# Shaping a minibinder for a PTS EIIA type-4 domain-containing protein

The target is a PTS EIIA type-4 domain-containing protein from Elusimicrobiota.

Target sequence: MVKIILVTHGHLAQEMQETAAQIIGKPADESLAAFSVTAAASVEKEAAKLHDLLRTCEEGAVILTDIFGGSATNISLTASKDLPKCHVITGLNLSMLLTAINNRKKLSAKELAEKIEADGKRAVINATELLIKGL

Starting binder sequence: SDKERRREEMAFVRDMAIALLNYAVDNRSDARVAKAQAFIQFLLGFLENLLRKDPGSPPNRRLYDKLRDRYQAAMARYNQ

Co-folded model of the target and the binder:
Amino acid sequence: MVKIILVTHGHLAQEMQETAAQIIGKPADESLAAFSVTAAASVEKEAAKLHDLLRTCEEGAVILTDIFGGSATNISLTASKDLPKCHVITGLNLSMLLTAINNRKKLSAKELAEKIEADGKRAVINATELLIKGL
Amino acid sequence: SDKERRREEMAFVRDMAIALLNYAVDNRSDARVAKAQAFIQFLLGFLENLLRKDPGSPPNRRLYDKLRDRYQAAMARYNQ
């Protein structure tokens, strides 16, 4: 199955993983991992560690990161640049994680990355406009 | 168009609500099933009101019918 890896500043990756578990339960498999990037972290060292994990992912991986242009995204791009089955999607939200967990066994890494990106964008909705001011 | 965009947003909300219910059913969590049901019942009520205001709207009918049918299928599986 496709590996799902959260890479964020601070504790966001771990808190997102815990929040998803509270909403939908823990996956029974080892398909989900979380990494924290600190301000002192070497991009090169962290990218090397992440690369070593990624190269063991035979069916590929989707890496979900916090902010485009931040260290977590730069580390992830560096780690995956020569691995064609690895994809980096920025702007992590819970809907992306839900899509990843639900589809990791059904889709290729490329197809899963495309769906995660699409669903992540679609999940950002002005609920006041939709439900109160209305259709 | 603004109406088409809002319908696409509602379709995504519908699909997420169904996914949350199915996750709760798969995990046999009565508490999570109850929460997911409450949200789906709210959405069904919202869509029923839209259909009352515009009874001939095929896109709003399709939103409602899919939610109802998928909800019923998940609840049948839960109650087995």

All structures and binding changes described here are computed predictions, not measurements.

## The first helix and its neighbours

With E9F/F42Y, predicted binding deteriorates sharply versus the starting sequence, which remains the working design. Binder E9, on helix 1, lies against target I125 and L130, while F42, on helix 2, meets target L131. The mutant cannot be placed reliably on the target, so its contacts cannot tell us which mutation is responsible.

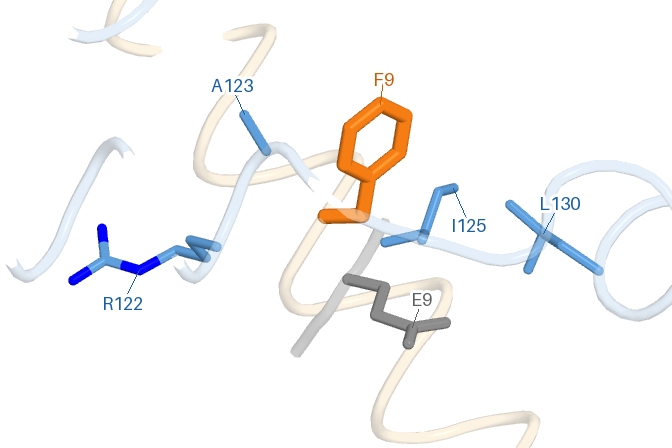
E9F beside target I125 and L130, with the old side chain gray, the new one orange and target residues blue. In every panel, a dashed line is a polar contact in that particular model; the text follows the consensus of the predictions, so the two can differ.

M10F/F12D is expected to weaken the complex greatly. On helix 1, M10 touches target L130, and F12 rests against target D119, R122 and A123. No dependable binding mode emerges for the mutant. Trading an aromatic ring for a negative charge near target D119 is a plausible cause, though the bulkier F10 may contribute.

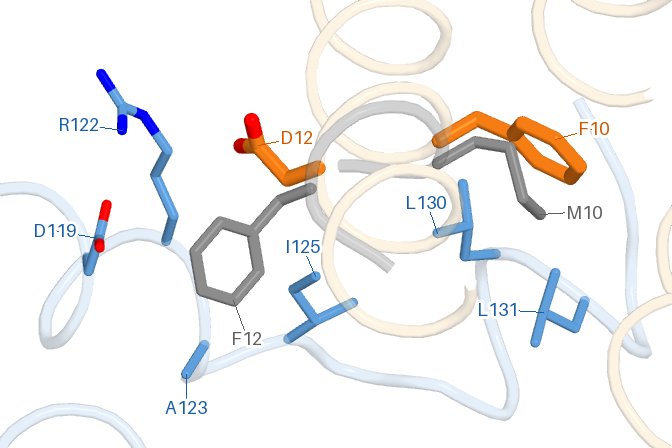
M10F/F12D with target D119, R122, A123 and L130.

In the E9Q/N27D mutant, predicted recognition of the target is intact, but without a gain the pair is not kept. Binder Q9 retains the contacts with target I125 and L130, suggesting that they need no negative charge. Farther along helix 1, D27 loses the hydrogen bond that N27 makes to the backbone of target I24.

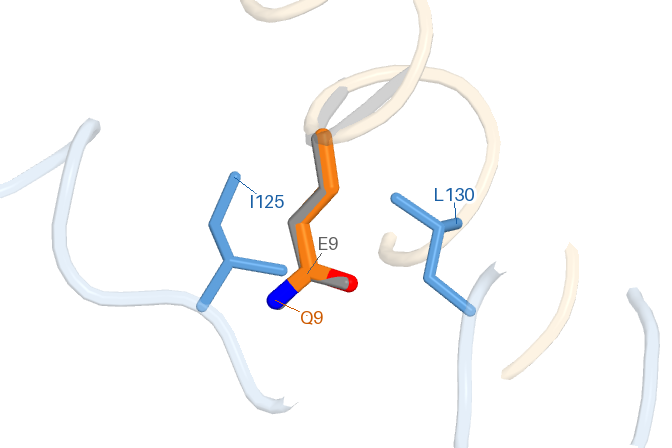
E9Q next to target I125 and L130.

With R6V/F12W, modelled binding falls far below that of the working design. Binder R6, early in helix 1, reaches target L130 and L135 before the change, and the mutant's placement is uncertain. Valine may be too short to cover that surface, or tryptophan too large for the site of F12.

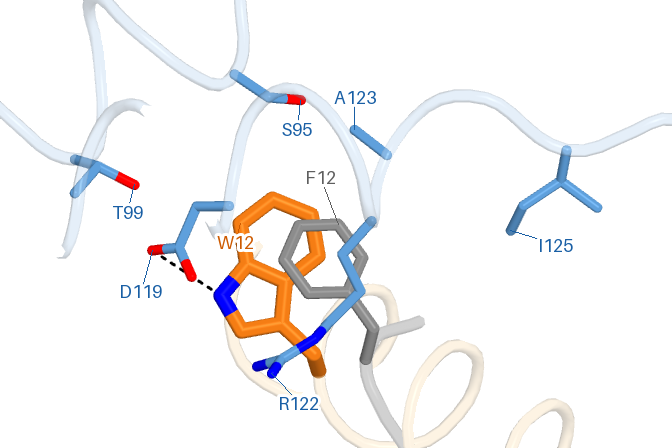
F12W among target D119, R122 and A123.

Y23T/R32Y is expected to leave the complex about as stable, and is not adopted. On helix 1, T23 still touches target I24 but gives up the tyrosine's packing and hydrogen bond with target N102. On helix 2, Y32 keeps a hydrogen bond to the backbone of target Q22 and leans on that residue, losing the arginine's contacts with target A21 and I23.

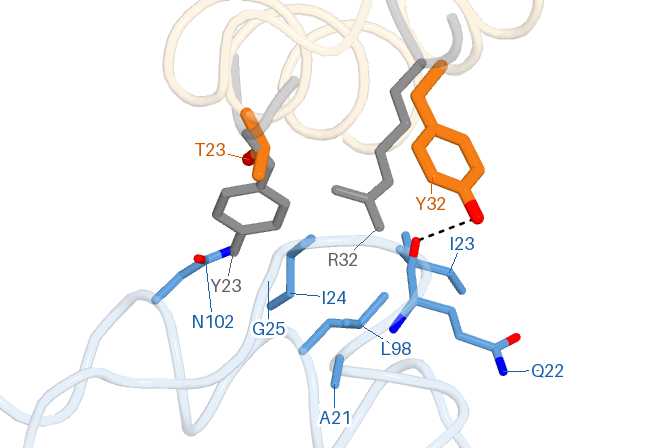
Y23T/R32Y with target Q22, I23, I24 and N102.

In the E9G/L20N mutant, predicted recognition is much poorer, with no trustworthy bound arrangement. Glycine removes the side chain that meets target I125 and L130, while asparagine replaces a leucine that only grazes target I23 and L98. Both new residues are poor helix formers, so helix 1 itself may suffer.

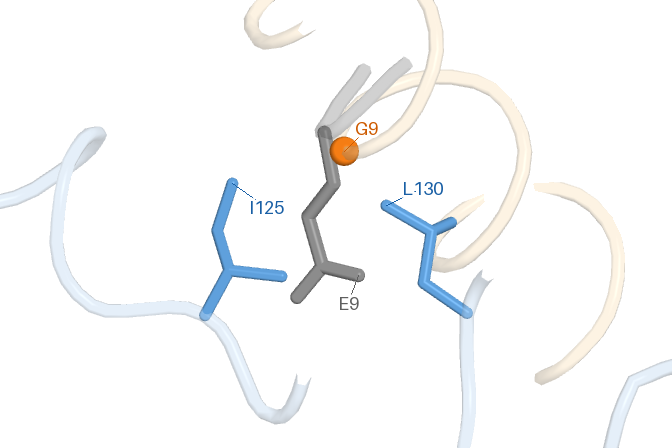
E9G near target I125 and L130.

With R6M/F46L, computed binding deteriorates steeply. The pair removes the charge of binder R6 and the helix 2 ring that rests on target L131. Either loss could matter, but the modelled complex is too uncertain to supply an explanation.

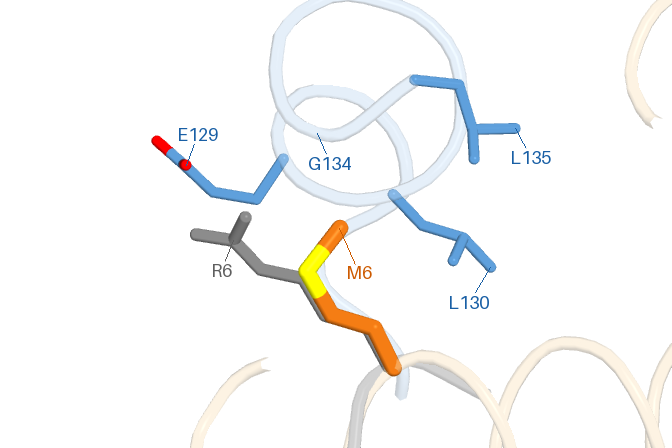
R6M alongside target E129, L130, G134 and L135.

## Around target L135 and I24

R32Q/L50P is expected to leave the strength of the complex essentially unchanged, and the working design stays. Binder Q32 hydrogen-bonds to the backbone of target Q22 and I23, much as arginine serves this region. On helix 2, P50 loses the leucine's contact with target L135, which now meets binder F46 and no longer R6.

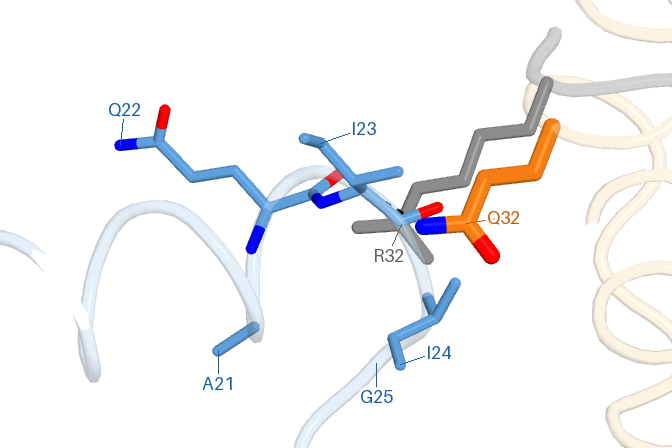
R32Q beside target A21, Q22 and I23.

In the L50A mutant, predicted recognition is far better, and it becomes the working design. Alanine still touches target L135, which now also meets binder K3 and R7. Binder R6 shifts from target L135 to K133, and binder E9 lets go of target L130. The smaller side chain may give the end of the target chain room to settle against helix 1.

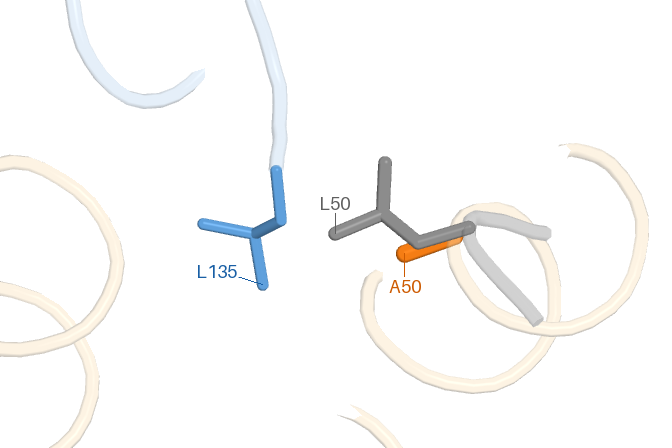
L50A next to target L135.

With E9K/Y23H, predicted binding deteriorates versus the new working design. Binder K9 adds contact with target L130. H23 packs and hydrogen-bonds with target N102, which Y23 does not do in this background, and binder N27 regains its bond to the backbone of target I24. These added contacts do not explain the decline.

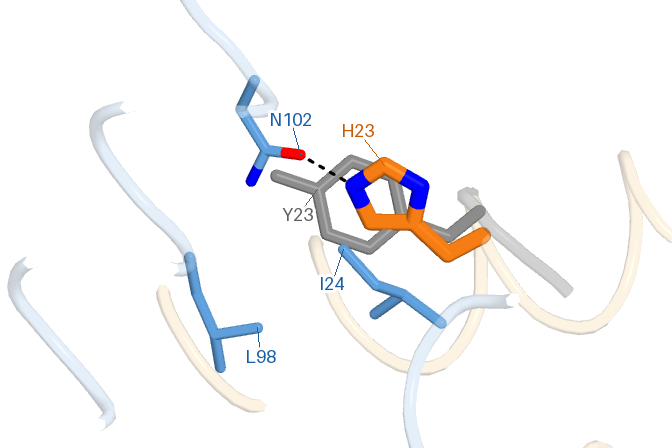
Y23H with target I24, L98 and N102.

E9L/L20I is expected to weaken the complex severely. Beforehand, binder E9 rests on target I125 and L20 skims target I23 and I24. The mutant has no reliable placement. Leucine may suit position 9 less well than a polar-tipped side chain, though the pair does not isolate that effect.

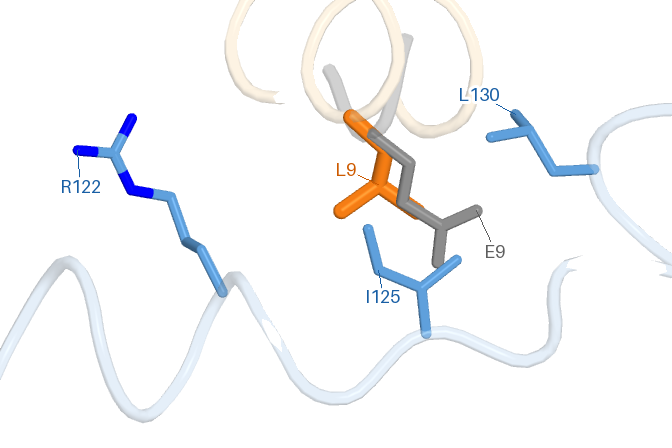
E9L near target R122, I125 and L130.

In the R6E/N60Y mutant, predicted recognition is far poorer, and the bound geometry is unresolved. In the working design, R6 lies along target L130 and K133 and hydrogen-bonds to the backbone of target G134, while N60, on helix 3, just brushes target L135. Glutamate cannot donate that bond and may be repelled by target E129. The tyrosine could also crowd the site.

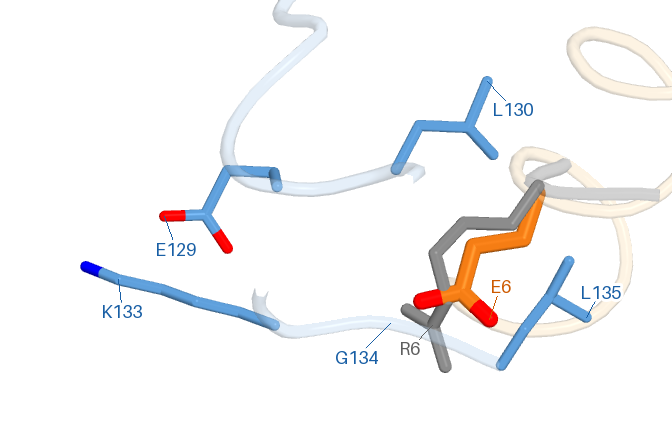
R6E among target E129, L130, K133 and G134.

With N27D/N60L, modelled binding declines. Neither new residue makes lasting contact with the target. Binder R6 gains a salt bridge to target E129 but loses its bond to target G134, while binder R7 leaves target L135 and R32 loses its bond to target A21. The salt bridge apparently does not make up for these losses.

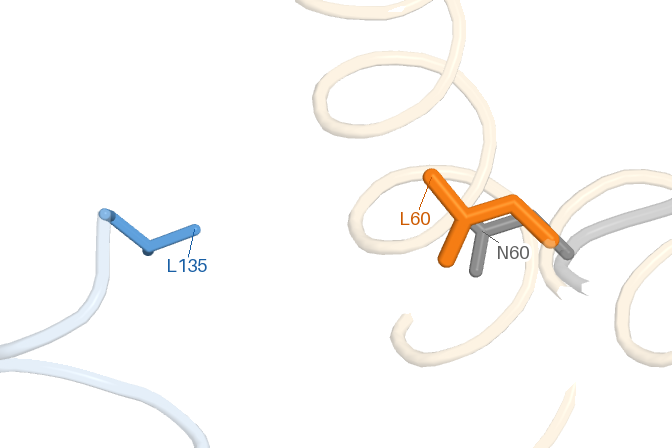
N60L beside target L135.

## The surface from target I23 to N102, and its flanks

K3M/N27W is expected to weaken the complex greatly. Binder M3 keeps the contact with target L135. Where N27 has no stable partner, W27 covers target I24 and G25 and hydrogen-bonds to the I24 backbone. As in the previous mutant, binder R6 pairs with target E129 while R7 and R32 release target L135 and A21, respectively. That rearrangement may outweigh the local gain.

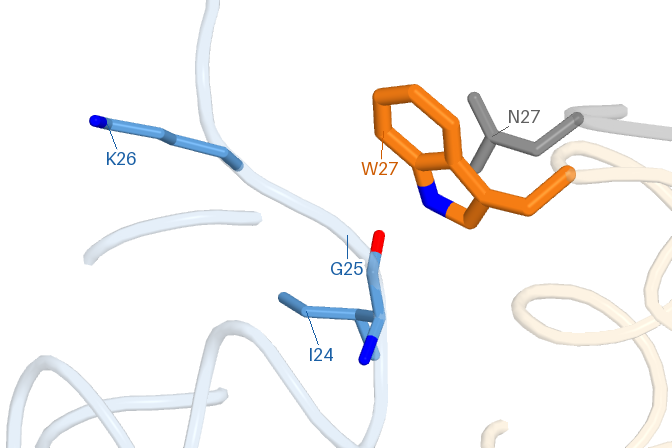
N27W with target I24, G25 and K26.

In the A19M/N27D mutant, predicted recognition is better, and both mutations join L50A in the working design. Binder A19, on helix 1, has no consistent target contact, whereas the longer, flexible methionine reaches target L98 and N102. Binder D27 only grazes target I24 and G25. The added packing is a plausible source of the gain, but A19M is not tested alone.

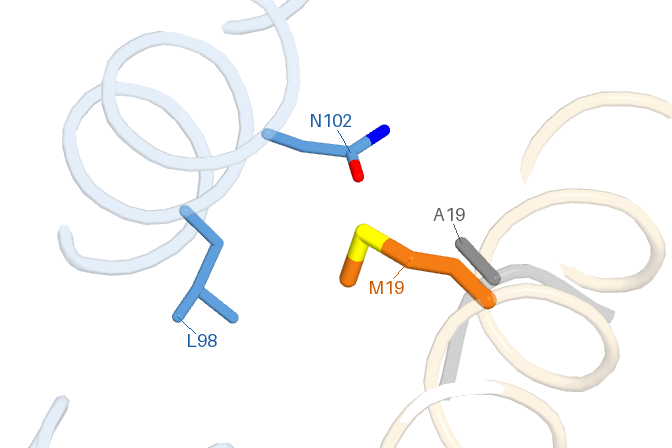
A19M next to target L98 and N102.

With R6L/A50I, predicted binding deteriorates sharply. Binder L6 touches target L130 and L135 but loses the contact with target K133 and the backbone bond to target G134. Binder I50 presses against target G134 and L135. The lost polar contact, the renewed bulk at position 50, or both could be responsible.

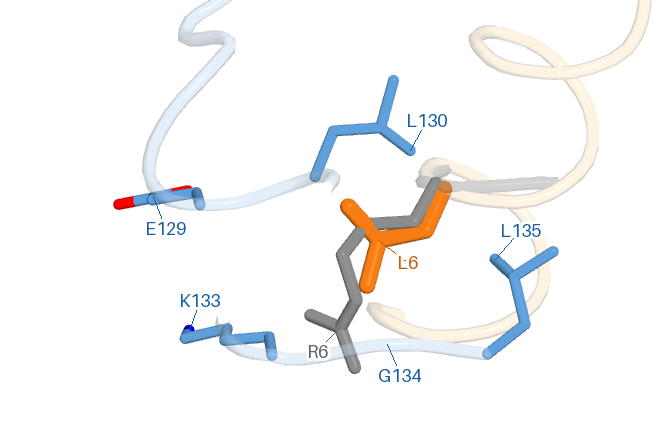
R6L alongside target L130, K133, G134 and L135.

L20F/Y23T is expected to leave the complex about as strong, and is not carried forward. Binder F20 packs against target I23, I24 and L98, where leucine makes only glancing contact. T23 keeps target I24 but loses the packing and hydrogen bond that Y23 again makes with target N102 in this working design. Gain and loss may cancel.

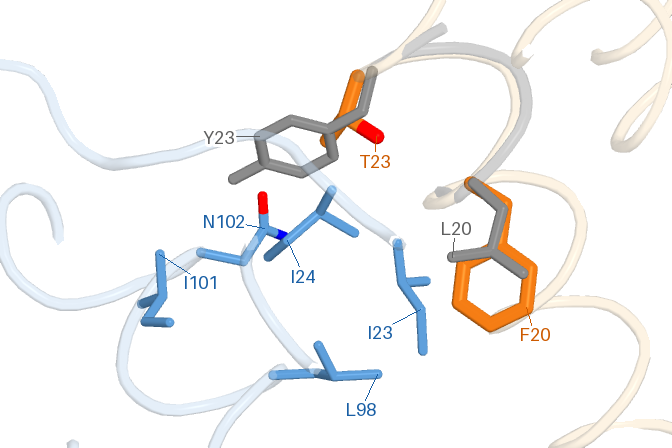
L20F/Y23T with target I23, I24, L98 and N102.

In the E9R/R32L mutant, predicted recognition is much poorer. Binder R9 adds contact with target L130. L32 touches target I23 but cannot make the arginine's hydrogen bond to its backbone, and binder Y23 loses its bond to target N102. The lost bonds may matter, as may a positive charge at position 9, a feature shared with E9K/Y23H.

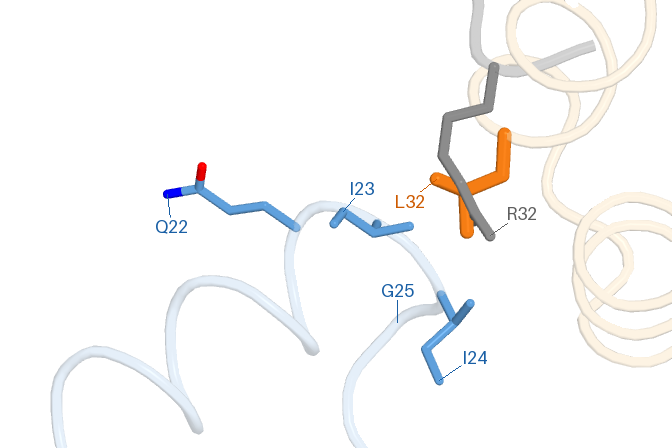
R32L beside target Q22, I23 and I24.

With M16R/L20I, predicted binding improves over the working design, and both mutations are kept. Binder M16, midway along helix 1, only brushes target S95 and L98. R16 forms a salt bridge with target D119, hydrogen-bonds to target T99 and to the side chain and backbone of S95, and lies along target L98. Binder I20 settles against target I23. Arginine seems well matched to this polar, acidic patch, although its share of the gain is not isolated.

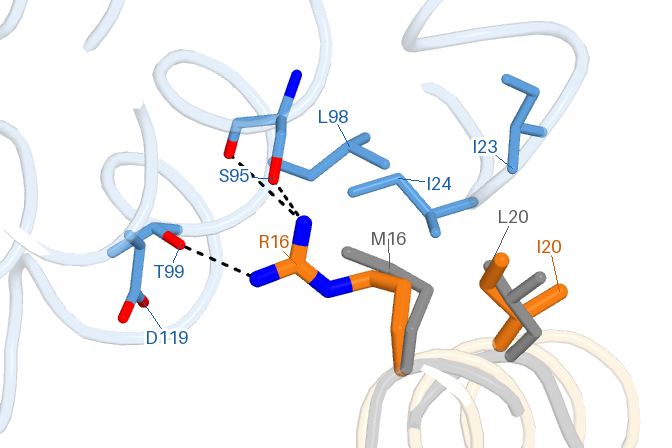
M16R/L20I with target I23, S95, L98, T99 and D119.

## The interface as a whole

The best design combines M16R/A19M/L20I/N27D/L50A. It has a confidently modelled interface and is predicted to bind far better than the starting sequence.

Final binder sequence: SDKERRREEMAFVRDRAIMILNYAVDDRSDARVAKAQAFIQFLLGFLENALRKDPGSPPNRRLYDKLRDRYQAAMARYNQ

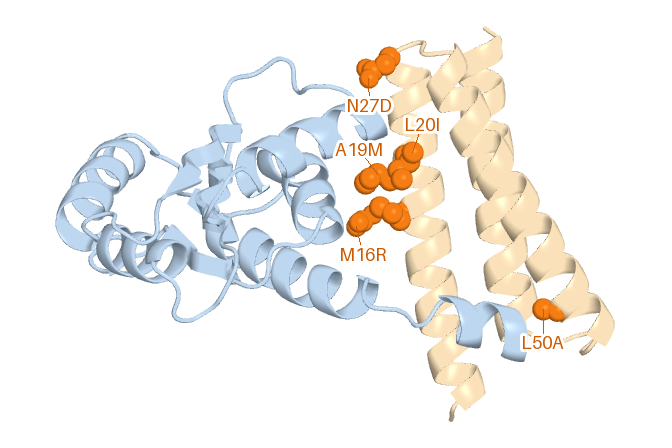
The final complex, with the target pale blue, the binder pale orange and side chains that differ from the start as orange spheres.

Near the end of the target chain, the predictions favor a small alanine at binder position 50, the only mutation tested alone. They also favor arginine at position 6, which both packs and bonds to the backbone of target G134. Binder K3, R7, M10, F42 and F46 complete the packing around target L130, L131 and L135.

Along helix 1, they favor phenylalanine at 12 against target R122 and A123, arginine at 16 facing target S95, T99 and D119, and hydrophobic residues at 19 and 20 for target L98 and I23. Binder position 9 accepts glutamate or glutamine, and 23 accepts tyrosine or threonine in the pairs tried. At 32, the tolerated side chains can all donate a hydrogen bond to the target backbone around Q22 to I24.

The predictions disfavor replacing binder R6, F12 or F46, putting glycine, a hydrophobic residue or a positive charge at 9, and placing tryptophan at 27 or leucine at 32. Each of these cautions rests on paired mutations, so the partner may account for some or all of the loss.